# Antibody mutations against a bacterial antitoxin

Target, a bacterial antitoxin: MNLAEDIKPISYVKAHAAEIIEKMAENHRPIIITQNGEAKAVLTDIETYQQQQDTMAMLKLVALRERDIEESGGIPHEEAKKHFREYFRKLKAKR

Starting Fv, with heavy (HC) and light (LC) chains each numbered sequentially: VH: QVKLVQSGAEVKKPGASVKVSCKASGYTFRKYTIAWVRQAPGQGLEWIGEIVLSSGKTNYAQKFQGRATMTADTSTSTVYMELSSLRSEDTAVYYCARYNVLRGIFDVWGQGTTVTVSS VL: DIQMTQSPSSLSASVGDRVTITCQASQDVFNDLNWYQQKPGKAPKLLIYYANKLVSGVPSRFSGSGSGTDYTFTISSLQPEDIATYYCQQSFYIQQTFGGGTKVEIK

The predicted pose of the binder on its target:
């Protein structure tokens, strides 16, 4: 979902906190919180946060792999291969 | 099949109070905010306030602070709006509307309740 | 309180004309700006949300644009069934505000 629908001032979030959290758990749409017209924080559901953490871990493995390929003349590191296979296996096993 | 059904038309004298009901059906009542919006004859839409059903908290437009009171009965899925110290300027159609707080939209509206204030 | 200034208050146009309505907020509403259509005796109907997002089932001749304090609603080719009053509404703040409305008629 785009950011344009998900920007709210802190007072709005405080007024509707429980409802926002419930809907966010269902639709997985983060909210950007403003204070004095400036973006200050992001509110996100825990499931989306976990998925972002998993994706960040995979991107770090990809970056290490690209560095190893450059240094080793194109031969992939076996640990990176193992992590890629494990990561995609987990993604397929999820709904 | 999401519906908001409001109580019938009211005729009141200046100084009296009016209480309009709004019965919700077809969705989980506590998951939405209900707002009240009025429209005087030939005029635009005016937000009165809202009740956040998950917490019971209310927010009123500054103009209506002290005169409007919103309550809910979760056992009947019904919201009430009471407006006191009525004046002729309060003659309007009063709508309840379901408010999606994430989207910031009024996605379902009641049919409206005409309140007439005359001497 | 946020003031919403809607222009014009009324307009008259021919079938097929392009119609443009503007809405100006007294403060930035960060694209939390919606457009409603209201026909006589009926409750308002949401057409556009978040400045430019078309509600499913709403004809593509309706569109919205803008940012900051200045927003525009457009009917690309006016049809007879588009006779109505149109309202902008900001939803960024707790205190919801509507524009004064624009009555659209056919010549």
């Amino acid at each position: 979902m785009n950011l344009a629908e998900d920007i709210k001032p802190i007072s709005y979030v405080k007024a509707h906190a429980a409802e926002i959290i419930e809907k966010m758990a269902e639709n997985h749409r983060p909210i950007i919180i403003t204070q004095n017209g400036e973006a200050k924080a992001v509110l996100t559901d825990i499931e989306t946060y976990q998925q972002q953490q998993d994706t960040m871990a995979m991107l770090k493995l990809v970056a290490l792999r690209e560095r190893d390929i450059e240094e080793s003349g194109g031969i992939p590191h076996e640990e990176a291969k193992k992590h890629f296979r494990e990561y995609f296996r987990k993604l397929k096993a999820k709904r | 099949q999401v519906k908001l059904v409001q109580s019938g038309a009211e005729v009141k004298k200046p100084g009296a109070s009016v209480k309009v009901s709004c019965k919700a059906s077809g969705y989980t009542f506590r998951k939405y905010t209900i707002a009240w919006v009025r429209q005087a004859p030939g005029q635009g839409l005016e937000w009165i306030g809202e009740i956040v059903l998950s917490s019971g908290k209310t927010n009123y437009a500054q103009k209506f602070q002290g005169r409007a009171t919103m309550t809910a009965d979760t056992s009947t899925s019904t919201v009430y709006m009471e407006l006191s110290s009525l004046r002729s300027e309060d003659t309007a159609v009063y709508y309840c509307a379901r408010y999606n707080v994430l989207r910031g939209i009024f996605d379902v509206w009641g049919q409206g309740t005409t309140v007439t204030v005359s001497s | 309180d946020i003031q919403m200034t809607q222009s014009p208050s009324s307009l008259s146009a021919s079938v097929g004309d392009r119609v443009t309505i503007t809405c100006q907020a007294s403060q930035d509403v960060f694209n939390d700006l919606n457009w409603y259509q209201q026909k006589p005796g009926k409750a308002p109907k949401l057409l556009i949300y978040y400045a430019n997002k078309l509600v499913s089932g709403v004809p593509s001749r309706f569109s919205g644009s803008g940012s900051g304090t200045d927003y525009t609603f457009t009917i690309s080719s006016l049809q007879p069934e588009d006779i109505a009053t149109y309202y902008c509404q900001q939803s960024f703040y707790i205190q919801q505000t509507f524009g004064g409305g624009t009555k659209v008629e056919i010549k």

All structures and binding outcomes here are computed, not measured.

## HC Y32->D and LC Y50->L

Q: HC Y32 rests against target K23, while LC Y50 packs on target A4 and E5 and hydrogen-bonds to their backbone. What happens without these rings?

A: The mutant ranks about the same, and the start remains the baseline. Its pose is too uncertain to show whether anything replaces those contacts.

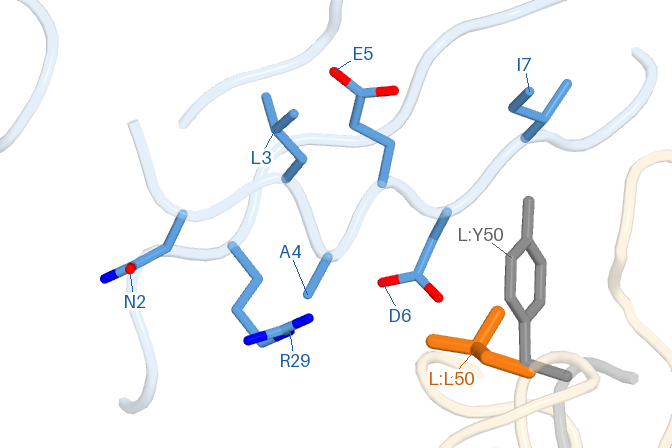
LC Y50->L near target A4 and E5, with the old side chain gray, the new one orange and target residues blue. The close-ups each come from a single predicted structure, whose polar contacts are dashed; some don't hold up in repeat predictions, and the text doesn't count them.

## HC V101->K and LC I94->M

Q: HC V101 sits among target Y12, H16, E19 and I20, and LC I94 touches target S11, Y12 and A15. Do longer side chains suit these spots?

A: Predicted affinity is lower, and no reliable pose emerges. This helical surface may prefer compact, branched groups, though either mutation could be responsible.

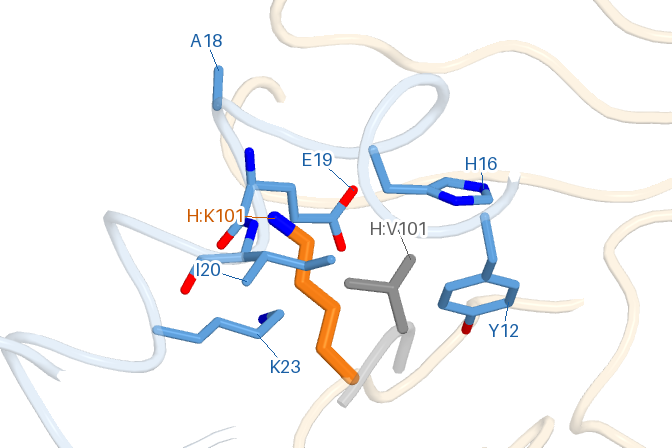
HC V101->K, overlaid on the baseline pose, among target Y12, H16, E19 and I20.

## HC G104->P

Q: HC G104, in CDR-H3, only grazes target K8 and Y12. What does proline do here?

A: The mutant ranks better and becomes the baseline. Proline hardly touches those residues either. HC S54 gains packing on target A18, while HC Y99, V101 and L102 lose packing on target Y12, I20 and I31, respectively. The contacts do not explain the gain; proline may stiffen the loop in a useful shape.

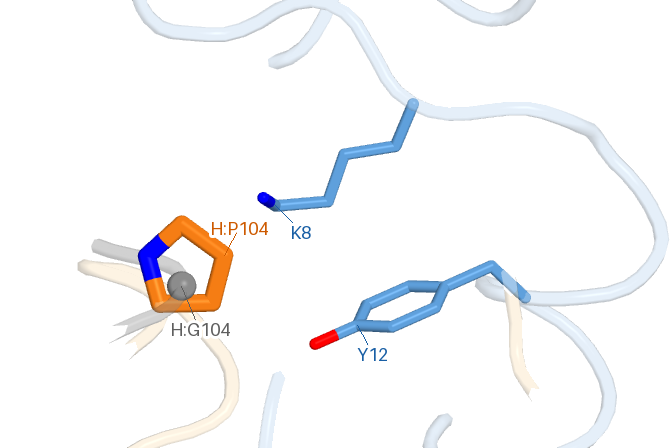
HC G104->P beside target K8 and Y12.

## HC N59->D and HC N100->A

Q: HC N59 brushes target A15 and H16, and HC N100 brushes target E19 and K23. How much do such light contacts matter?

A: This is a far poorer predicted binder, with no dependable pose. The lost contacts seem too slight to explain it; the added charge or altered loop support might.

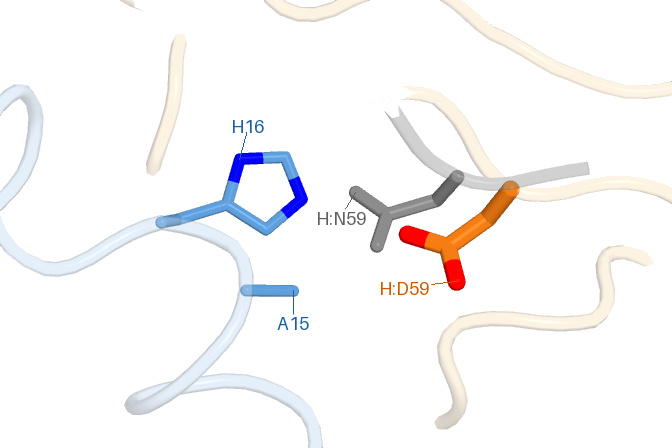
HC N59->D near target A15 and H16.

## HC K57->R and HC L102->G

Q: HC K57 hydrogen-bonds to the backbone of target K14 and packs on A15. HC L102 lies against target I20 and K23, its backbone bonding to K8. How do arginine and glycine compare?

A: The pair ranks far worse, and its placement is unclear. Glycine removes a hydrophobic side chain and loosens the loop, a plausible cause, although arginine may contribute.

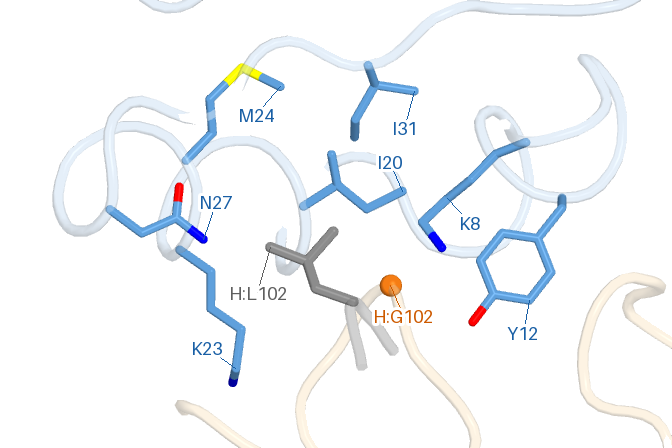
HC L102->G, overlaid on the baseline pose, near target K8, I20 and K23.

## HC Y32->W

Q: HC Y32, in CDR-H1, packs on target K23. What comes of a larger ring?

A: Predicted affinity is far lower from this mutation alone. There is no trustworthy pose, but since the earlier mutant with aspartate held level, excess bulk seems likelier than a need for tyrosine.

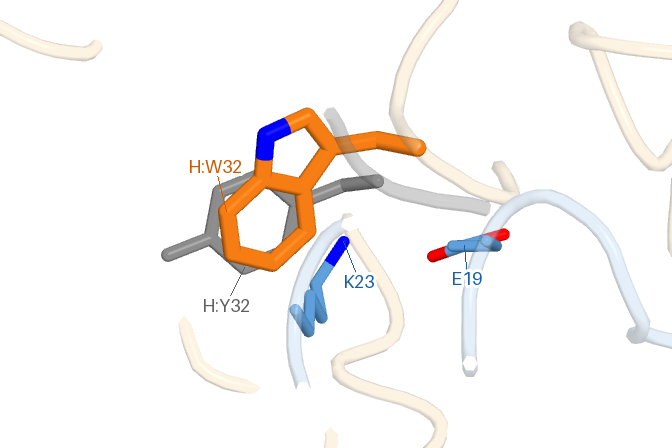
HC Y32->W near target E19 and K23.

## HC T33->K and HC L102->R

Q: HC T33 hydrogen-bonds to target E19 through both side chain and backbone, and HC L102 covers target I20 and K23. What does positive charge bring?

A: It gives a much poorer predicted binder whose pose is unresolved. Lysine may be too long to reproduce threonine's bonding, and arginine would bring charge beside target I20 and K23.

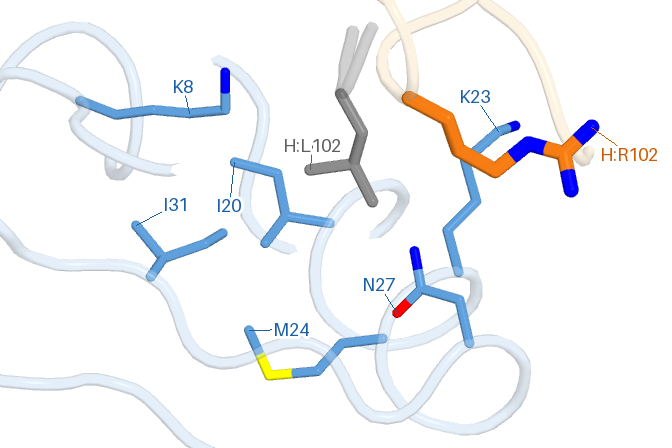
HC L102->R, overlaid on the baseline pose, near target I20 and K23.

## HC S54->A and HC F106->L

Q: HC S54 packs on target A18 and hydrogen-bonds to the backbone of E19. HC F106 has no consistent target contact. What follows from trimming both?

A: Predicted affinity is higher, and both mutations join the baseline. HC A54 packs on target A18 and E19, while HC L106 still makes no lasting contact. A methyl group may suit this patch, or leucine may help from within the antibody.

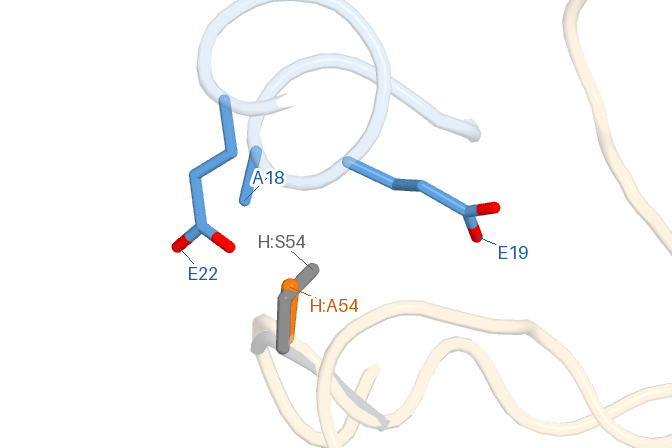
HC S54->A beside target A18, E19 and E22.

## HC N100->F and LC Y93->W

Q: HC N100 now packs on target K23, and LC Y93 skims target P9 and Y12. How do bigger aromatic groups fare?

A: The mutant ranks far worse and cannot be placed with confidence. Either ring could crowd the interface or distort its loop.

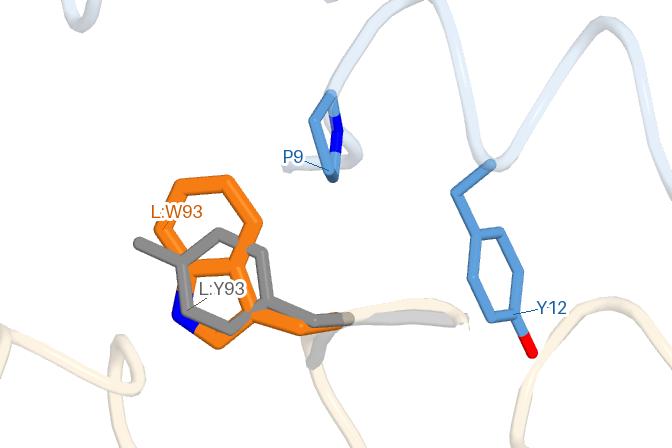
LC Y93->W, overlaid on the baseline pose, near target P9 and Y12.

## HC S55->F and LC Y93->R

Q: HC S55 scarcely reaches target A18, and LC Y93 is just in range of target P9 and Y12. What do a ring and a charge change?

A: Predicted affinity is much lower, with no settled pose. Both mutants replacing LC Y93 fare badly, so it may support its loop, but neither isolates that effect.

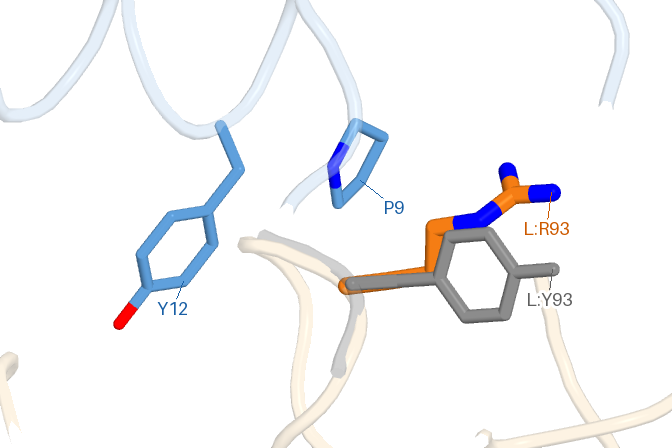
LC Y93->R, overlaid on the baseline pose, near target P9 and Y12.

## HC S55->N and LC F92->Y

Q: HC S55 lies at the edge of target A18, and LC F92 packs on target I7 and P9. What do an amide and a hydroxyl contribute?

A: The ranking is essentially unchanged, so the baseline stays. HC N55 packs on target A18, and LC Y92 adds packing on target K8 and a hydrogen bond to T34. The new bond may merely repay the cost of shedding water.

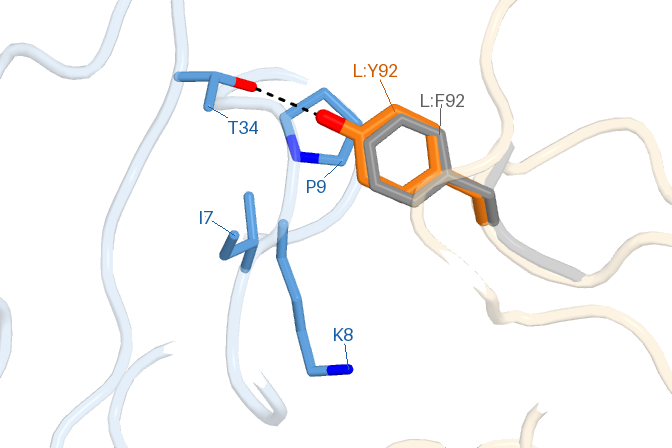
LC F92->Y near target I7, K8, P9 and T34.

## HC Y32->F and HC L102->D

Q: HC Y32 and L102 both touch target K23, and the leucine also meets target I20. What if one loses its hydroxyl and the other turns acidic?

A: This mutant ranks far worse, leaving no clear pose. Aspartate could in principle pair with lysine, but burying it against target I20 is probably costly. Phenylalanine's share is unknown.

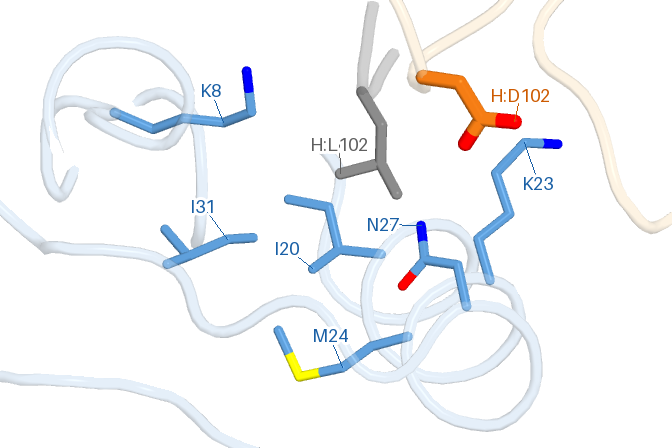
HC L102->D, overlaid on the baseline pose, near target I20 and K23.

## HC S55->D and LC I94->V

Q: HC S55 grazes target A18, while LC I94 packs on target S11, Y12 and A15. How do aspartate and valine do?

A: They make a better predicted binder, which becomes the baseline. HC D55 packs on target A18, and LC V94 keeps target Y12 and A15 but lets go of S11. Asparagine also reached A18 without an overall gain, so aspartate's charge or valine's smaller size may matter more.

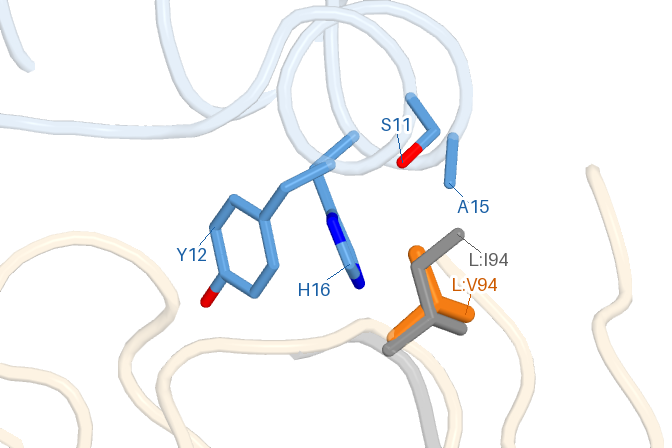
LC I94->V near target S11, Y12, A15 and H16.

## HC D55->W and HC L102->Q

Q: HC D55 rests on target A18, and HC L102 on target I20 and K23. What happens with tryptophan and glutamine?

A: Predicted affinity is far lower. HC W55 still packs on target A18. HC Q102 keeps the backbone bond to target K8 and packing on K23, and gains a hydrogen bond to N27, but loses I20.

Elsewhere, HC V52 gains packing on target H16 and HC N59 bonds to the backbone of target A15, while HC K57 and LC Y50 lose their bonds to the backbone of target K14 and E5, respectively. New polar contacts may not replace hydrophobic packing, though tryptophan's bulk could also be responsible.

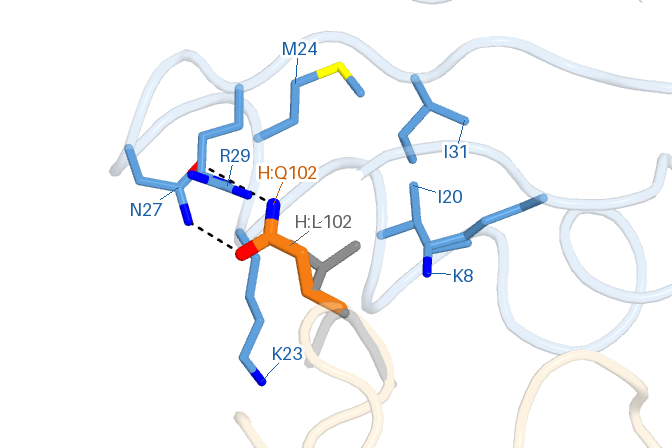
HC L102->Q near target K8, I20, K23 and N27.

## HC T33->R and HC N100->Y

Q: HC T33 hydrogen-bonds to target E19, and HC N100 leans on target K23. How do arginine and tyrosine fit?

A: The mutant ranks far worse, and its binding mode is uncertain. As with lysine and phenylalanine at these positions, the side chains may simply be too large.

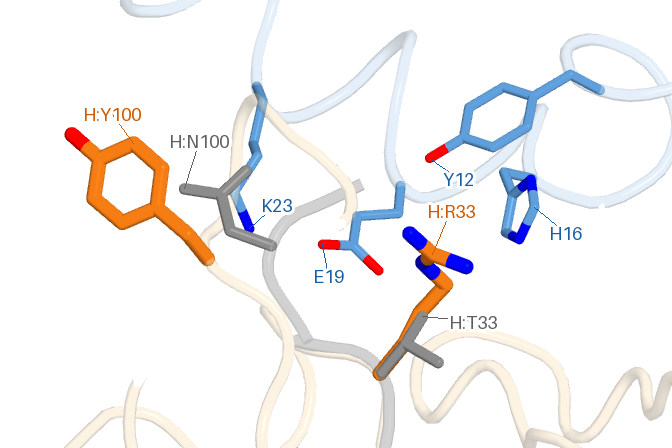
HC T33->R and HC N100->Y, overlaid on the baseline pose, near target Y12, H16, E19 and K23.

## What this target wants

The best design carries HC S54->A, S55->D, F106->L and G104->P, plus LC I94->V: VH: QVKLVQSGAEVKKPGASVKVSCKASGYTFRKYTIAWVRQAPGQGLEWIGEIVLADGKTNYAQKFQGRATMTADTSTSTVYMELSSLRSEDTAVYYCARYNVLRPILDVWGQGTTVTVSS VL: DIQMTQSPSSLSASVGDRVTITCQASQDVFNDLNWYQQKPGKAPKLLIYYANKLVSGVPSRFSGSGSGTDYTFTISSLQPEDIATYYCQQSFYVQQTFGGGTKVEIK

It ranks far better than the start, with moderate confidence in its predicted interface.

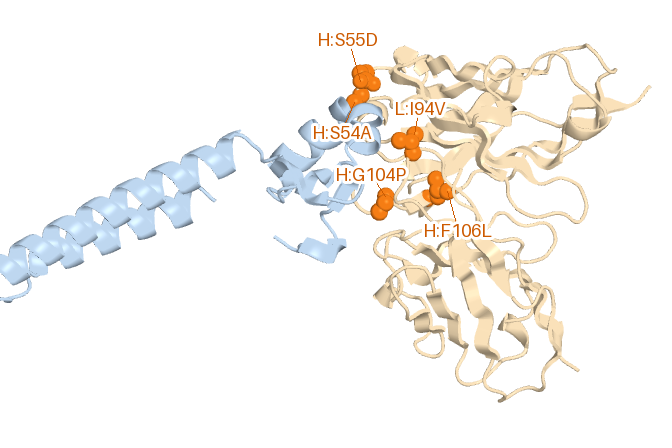
The final complex, with the target pale blue, the binder pale orange and side chains that differ from the start as orange spheres.

The predictions favor compact side chains along the target's helical face: HC T33 bonding to target E19, HC V101 against target Y12, H16 and E19, and hydrophobic HC L102 against target I20 and K23. They also favor proline at HC 104, the only gain traced to a single mutation. Small residues at HC 54, HC 55 and LC 94 fit around target A18 and A15, while LC 92 accepts either phenylalanine or tyrosine over target I7 and P9.

The model also retains salt bridges from HC R30 and K31 to target E22 and E26, and from LC K53 to target E5, along with hydrogen bonds from HC E50 and Y99 to target H16 and Y12. These positions are never mutated, so their importance is untested.

The predictions disfavor tryptophan at HC 32. Less certainly, because the mutations come in pairs, they argue against long basic residues at HC 33 or 101, aromatic rings at HC 55 or 100, and replacing HC N100, HC L102 or LC Y93.